Designing a minibinder for Cmr5, mutation by mutation

Our target is Cmr5, a bacterial protein associated with type III-B CRISPR systems. The site we are looking at is mostly helical, with a hydrophobic patch bordered by lysines and arginines, and the end of the chain close by.

Here is the target sequence: MTTRTESQQTLDQRRAQHAWQAIEKLDRFSNQQRDEYAREAKKLPVRIMASGLGQALAFICAKASDKKETLSQLHRDLTDWVLNGRGLKGAAPESLLQSVFRGDADFMRRATNEVLAYLQWLNRFAEAKGLGKSND

And here is the starting binder, 79 residues long: SREALIEQVKESLIDEFEDIARDSPRLRPAARRMRDDLRRVEGADRELLERQRRYIVRSGAPEWAEVIPLIDFLLRLLQ

Modelled complex:
């Protein structure tokens, strides 16, 4: 079902639009918080390739419980894109992590592909804003 | 390419050591040493990675938990 905003966009254009909006929402955070979000997002593709989507999301959520609001936001942005933007049918509509744990292999494979494709845009836009650069 | 993936995983491992050094004063010297050792070699060095893995396992500190999967992935790519 097409959205009211752009019925003629490709799927990849919709990923890019969502990712841009996710980066813009970071303007409400401090510079340190925005860098934290960007550093974790930058590490995700390799973590997913190394350990799979479930473990990668579990690490983010475990770190977020240490009062890192930006990591909770990162998980929510991925959840929103995969379950609401792309529209994959997740067993837990408010949590990509829970949907992955409850889902079957087909959901895992589709969610993994969507997260990796989305992260390409998210990380490109974070870099364009200079976020996540090393201070060391 | 396989070489490009190796470099990507190596950079992610370096980034993880940088994060641990930033966040853990206790582990900072070891994390910085491991980061620096990775930077000194072109490509990936199996023997270095195996030494780093052994150190981390013996250390047992929970802060290293995210490092082991990256080292193991990199070692698999070198096979």
């Amino acid at each position: 079902m097409t959205t009211r905003t752009e019925s003629q966009q490709t799927l990849d254009q919709r990923r890019a639009q969502h990712a841009w909006q996710a980066i813009e929402k970071l303007d409400r955070f401090s510079n340190q918080q925005r860098d934290e979000y960007a550093r974790e997002a930058k590490k995700l593709p390799v973590r997913i390739m190394a350990s799979g989507l479930g473990q990668a999301l579990a690490f983010i959520c475990a770190k977020a419980s240490d009062k890192k609001e930006t990591l909770s936001q990162l998980h929510r942005d991925l959840t929103d894109w995969v379950l609401n933007g792309r529209g994959l049918k997740g067993a837990a509509p408010e949590s990509l992590l829970q949907s992955v744990f409850r889902g079957d292999a087909d959901f895992m494979r589709r969610a993994t592909n969507e997260v990796l494709a989305y992260l390409q845009w998210l990380n490109r836009f974070a870099e364009a804003k200079g976020l996540g650069k090393s201070n060391d | 390419s396989r070489e490009a993936l190796i470099e990507q995983v190596k950079e992610s491992l370096i980034d993880e050591f940088e994060d641990i050094a930033r966040d853990s004063p206790r582990l900072r010297p070891a994390a910085r040493r491991m980061r620096d050792d990775l930077r000194r070699v072109e490509g990936a060095d199996r023997e270095l990675l195996e030494r780093q893995r052994r150190y981390i396992v013996r250390s047992g500190a929970p802060e290293w938990a995210e490092v082991i999967p990256l080292i193991d992935f990199l070692l698999r790519l070198l096979q």

Every structure and outcome here is computed, so a verdict on binding describes the quality of a predicted interface, with no experiment behind it.

At the start, the binder's helix 1 lays Leu5 against target Met49, and Gln8, Val9 and Ser12 against target Val46. Further along, its Asp15, Glu16 and Asp19 pair with positive charges on the target, while helix 4 contributes Glu66 and Phe73. Each round mutates the best binder so far, which we call the parent, and is judged against it.

We begin with D19M + R76N. Binder Asp19 forms salt bridges with target Arg39 and Lys43, close to the like charge of Glu40, while binder Arg76, on helix 4, only grazes target Ala50. The predicted effect is strongly negative. The variant cannot be placed reliably on the target, so we have no new contacts to read. Losing the aspartate's charge is a plausible cause, but the two mutations cannot be separated.

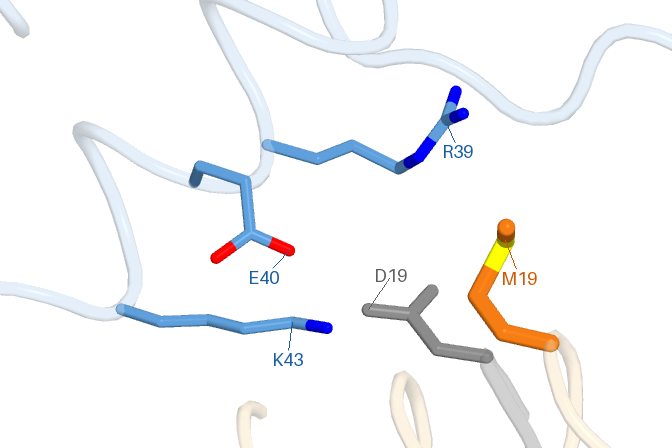
D19M beside target Arg39, Glu40 and Lys43, with the old side chain in gray, the new one in orange and target residues in blue. Here and below, any dashes link polar atoms that lie close in one sampled model; a bond that most other predictions lack is treated as absent in the text.

Round two is V9M + R22E, both on helix 1. Binder Val9 rests on target Val46, and binder Arg22 sits near another positive charge, target Arg39. This pair is expected to hurt badly, and no dependable binding arrangement emerges. Reversing the charge looks sensible on paper, so the longer methionine may be a poor fit, though either mutation could be responsible.

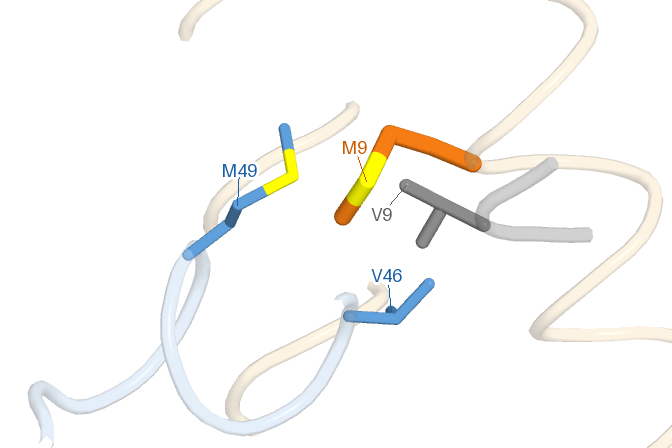
V9M with target Val46 and Met49.

Next comes Q8K + F73H. Binder Gln8 touches target Val46, and binder Phe73 lies across target Met49 and Ala50. The predicted effect is large and negative. Lys8 keeps the glutamine's contact, whereas His73 retains Ala50 and lets go of Met49. That suggests a smaller, more polar ring covers this hydrophobic surface less well, although the lysine may contribute too.

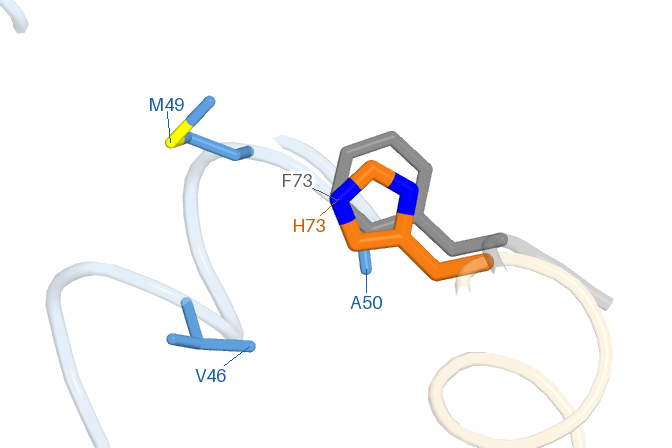
F73H with target Val46, Met49 and Ala50.

Round four makes F73D alone, replacing the same ring over target Met49 and Ala50. It is expected to hurt a great deal. We get no trustworthy pose, but this time the result belongs to position 73. Aspartate presumably offers too little surface for packing, and its charge is costly to take out of water.

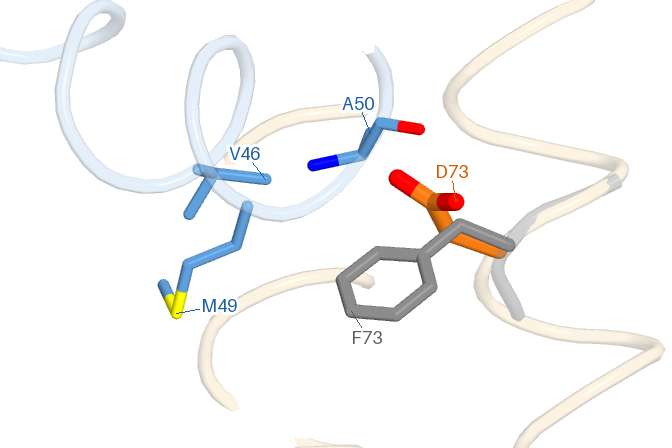
F73D laid onto the earlier design's pose, with target Val46, Met49 and Ala50.

Now consider E66Y. Binder Glu66 makes salt bridges with target Arg47 and Lys63, leans on Arg47 and Phe59, and has a backbone hydrogen bond with Arg47. The predicted effect is positive, and this variant becomes the parent. Tyr66 gives up both salt bridges, keeps the hydrogen bond and settles against target Phe59 and Lys63, while binder Pro69 also reaches Phe59. An aromatic neighbor and the hydrocarbon stem of a lysine probably suit a ring well enough to repay the lost charge pairs.

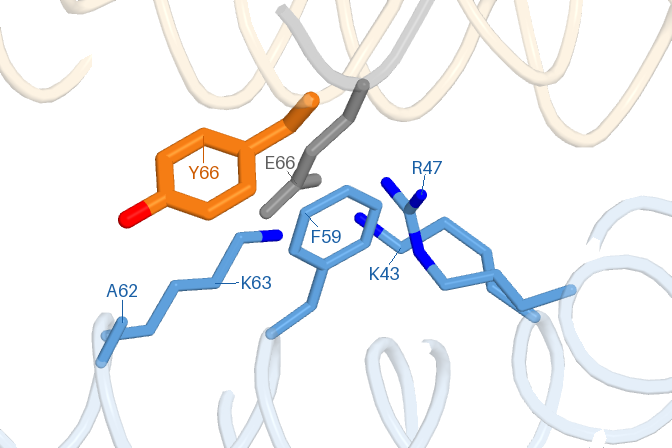
E66Y among target Lys43, Arg47, Phe59, Ala62 and Lys63.

Round six takes us to helix 2 with M34L. Binder Met34 has no persistent contact with the target. The mutation is expected to help, so we carry it forward with Tyr66. Leu34 makes no lasting contact either, although binder Ser12 now touches target Lys43. Leucine might adjust how the binder's helices sit together, but the contacts do not really explain the gain.

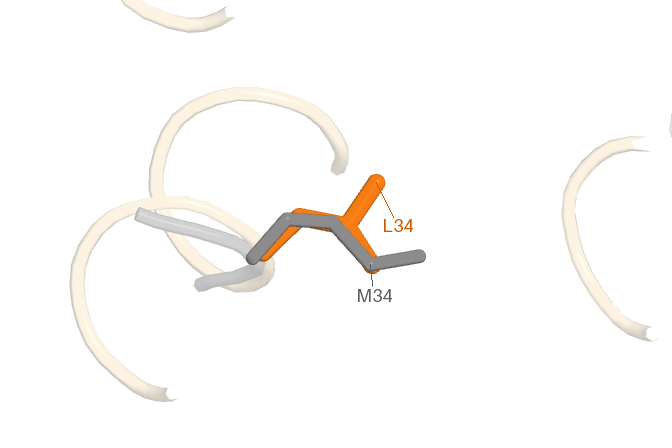
M34L, with no target residue near enough to be drawn.

In round seven, Y66E exchanges the tyrosine on target Phe59 and Lys63 for the original glutamate. Its predicted effect is sharply negative. The salt bridges to target Arg47 and Lys63 return, but Glu66 also lies near the negative target Glu40, and binder Ser12 loses its contact with target Lys43. We have now seen this exchange in both directions, and both suggest that the ring's packing is worth more here than the charge.

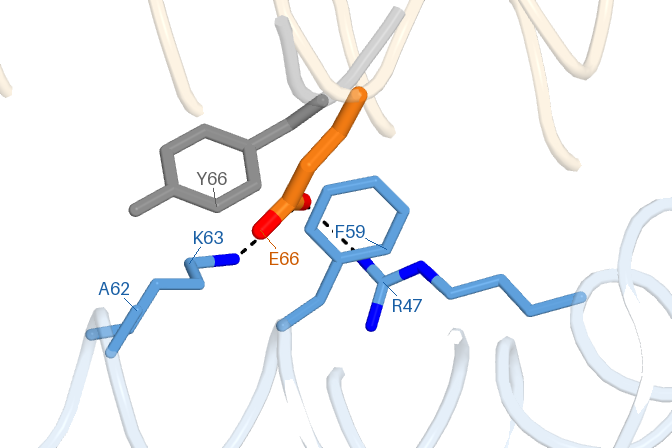
Y66E with target Arg47, Phe59, Ala62 and Lys63.

We move to L5V, near the beginning of helix 1, where the leucine meets target Met49. This is expected to hurt, and the parent keeps Leu5. Valine hardly reaches the methionine. It is still hydrophobic but one carbon smaller, so the likely problem is length.

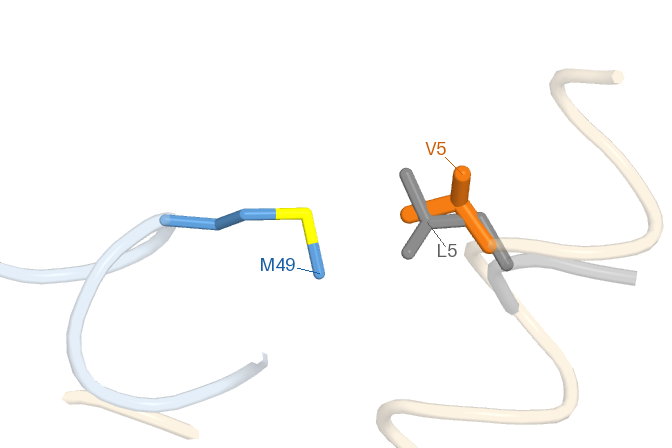
L5V next to target Met49.

Round nine combines S12V + D15L. In the parent, binder Ser12 touches target Lys43 and Val46, while binder Asp15 lies against target Arg39 and Lys43, with a salt bridge to the latter. Together they have a positive predicted effect, and both join the parent. Val12 keeps the serine's partners. Leu15 nestles against target Lys42, Lys43 and Ser134 and makes a backbone hydrogen bond with target Arg39. Nearby, binder Glu18 gains a salt bridge to that arginine and a hydrogen bond to target Ser134. Nonpolar side chains seem to suit the valine and lysine stems on this stretch of the target, though we cannot divide the credit.

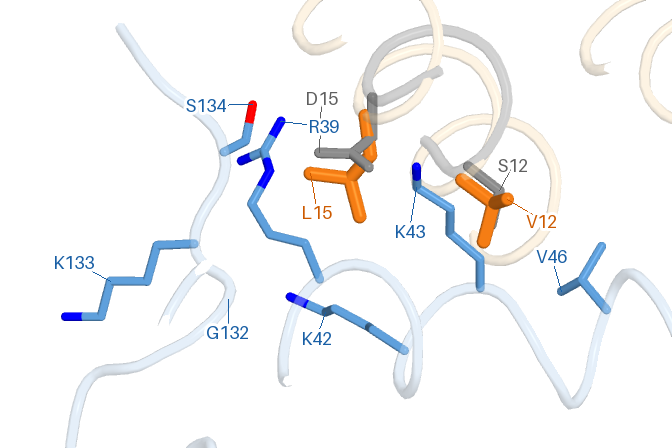
S12V + D15L with target Arg39, Lys42, Lys43, Val46 and Ser134.

Then we have D19L + L70Q. Binder Asp19 still pairs with target Arg39 and Lys43, and binder Leu70, on helix 4, rests on target Arg47. The combination is expected to hurt severely. Leu19 touches the same two residues without salt bridges, Gln70 contacts target Val46 instead, and binder Leu15 loses its backbone hydrogen bond. Position 19 may need its charge in a way that position 15 does not, but making position 70 polar could also be costly.

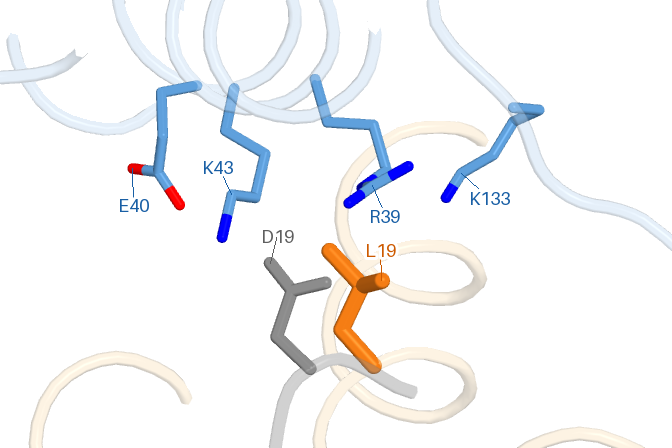
D19L with target Arg39, Glu40, Lys43 and Lys133.

Round eleven is I14Q + Y66I. Binder Ile14 just brushes target Ser134, while binder Tyr66 sits on target Phe59 and Lys63. Here the predicted effect is negative. Gln14 finds no steady partner. Ile66 contacts target Arg47 and Phe59 but lacks the Lys63 contact and the backbone hydrogen bond. Being hydrophobic may therefore be insufficient at position 66, with the caveat that position 14 changes too.

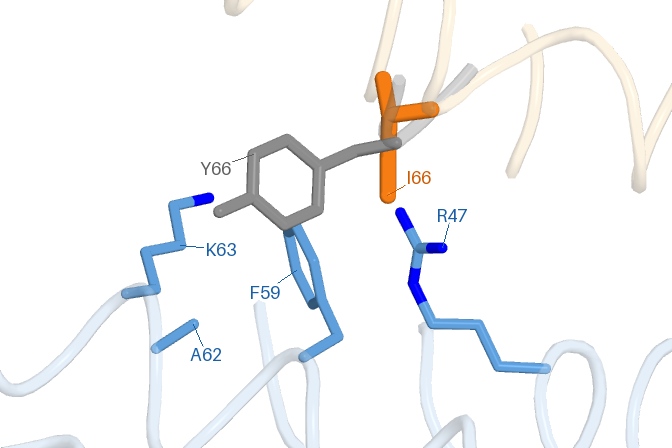
Y66I with target Arg47, Phe59, Ala62 and Lys63.

Our next mutation is E18A. Binder Glu18 forms a salt bridge with target Arg39 and hydrogen bonds with the target's tail, at Ser134 and the backbone of Asn135. The swap is expected to hurt. Alanine only skims target Ser134 and Asp136, and the backbone hydrogen bond of binder Leu15 also disappears. The glutamate appears to tie the target's helix and tail to the binder, a job a methyl group cannot do.

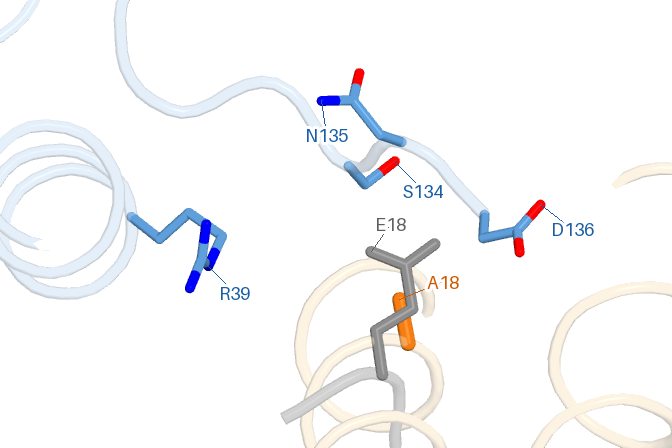
E18A with target Arg39, Ser134, Asn135 and Asp136.

With V9Y we return to the binder valine that rests on target Val46. The predicted effect is heavily negative. Tyr9 still touches Val46, but binder Leu5 comes off target Met49, and binder Glu16 loses a salt bridge to target Lys63. A bulky side chain probably shifts how helix 1 is seated, which would also fit the earlier result with methionine here.

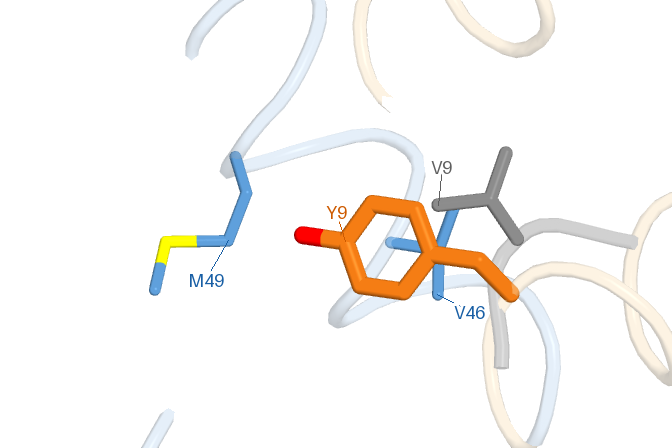
V9Y with target Val46 and Met49.

Round fourteen tries R76I, at the binder arginine that has only a glancing contact with target Ala50. The predicted effect is essentially neutral, and the parent stays as it is. Ile76 makes no sustained contact with the target. This position looks peripheral, which adds to our suspicion of D19M in the first round, although asparagine at 76 has not been tested alone.

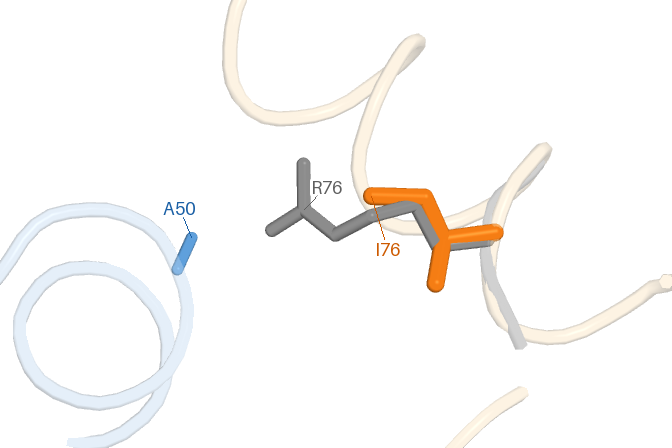
R76I near target Ala50.

Now take D19W + R22K. Binder Asp19 holds its salt bridges to target Arg39 and Lys43, and binder Arg22 lies near the like charges of target Arg39 and Lys68. These mutations are expected to hurt greatly. Trp19 contacts target Lys63 and Lys67 instead, Lys22 stays near target Arg39, and binder Leu15 and Tyr66 both lose their backbone hydrogen bonds. Since lysine preserves the charge at 22, the likelier cause is trading a small acid for a large ring.

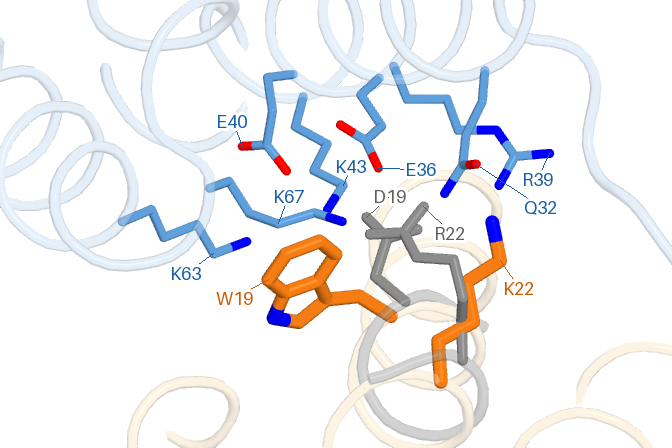
D19W + R22K with target residues including Arg39, Lys43, Lys63 and Lys67.

Round sixteen is F73E. In this parent, binder Phe73 covers target Val46, Met49 and Ala50. The predicted effect is strongly negative. Glu73 holds on to Met49 only, and binder Tyr66 loses both its hydrogen bond with target Arg47 and its contact with Lys63. As with histidine and aspartate, a polar side chain seems a poor match for this nonpolar patch.

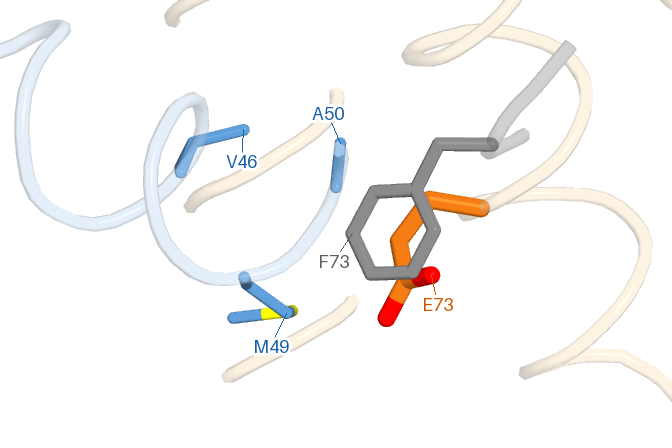
F73E with target Val46, Met49 and Ala50.

The best design overall is therefore the parent from round nine, carrying S12V + D15L + M34L + E66Y. Its interface is modelled with confidence and is predicted to be far better than the one we started with.

Here is its sequence: SREALIEQVKEVLILEFEDIARDSPRLRPAARRLRDDLRRVEGADRELLERQRRYIVRSGAPEWAYVIPLIDFLLRLLQ

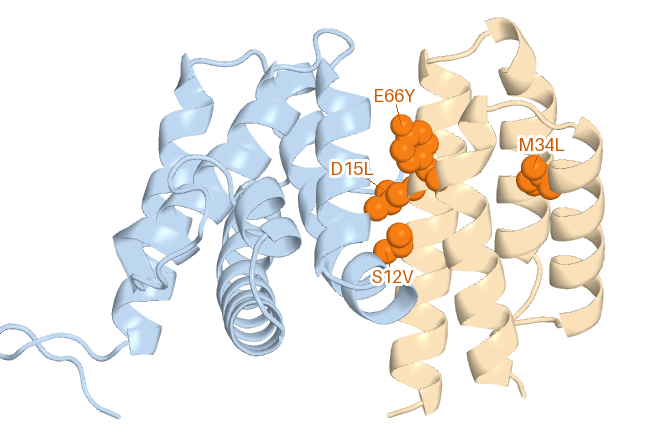
The whole final complex, with the target in pale blue, the binder in pale orange and side chains that differ from the start as orange spheres.

So what does this target want? The predictions favor two aromatic residues on the binder's helix 4: Tyr66 against target Phe59 and Lys63, and Phe73 over target Val46, Met49 and Ala50. On helix 1 they favor hydrophobic side chains of suitable size, with leucine's reach at 5, a compact valine at 9, and Val12 and Leu15, tested together, along the target's lysines. Further along they favor acids, with binder Glu18 linking target Arg39 to the tail and, on the evidence of paired mutations, binder Asp19 meeting target Arg39 and Lys43. Away from the interface they prefer leucine to methionine at 34, for unclear reasons.

They argue against polar or charged residues at binder position 73, glutamate at 66, extra bulk at 9, a shorter side chain at 5, and removing the acid at 18 or, probably, 19. Although this site is rich in positive charge, the predictions reward acids only at particular spots, and elsewhere favor packing against its hydrophobic residues and lysine stems.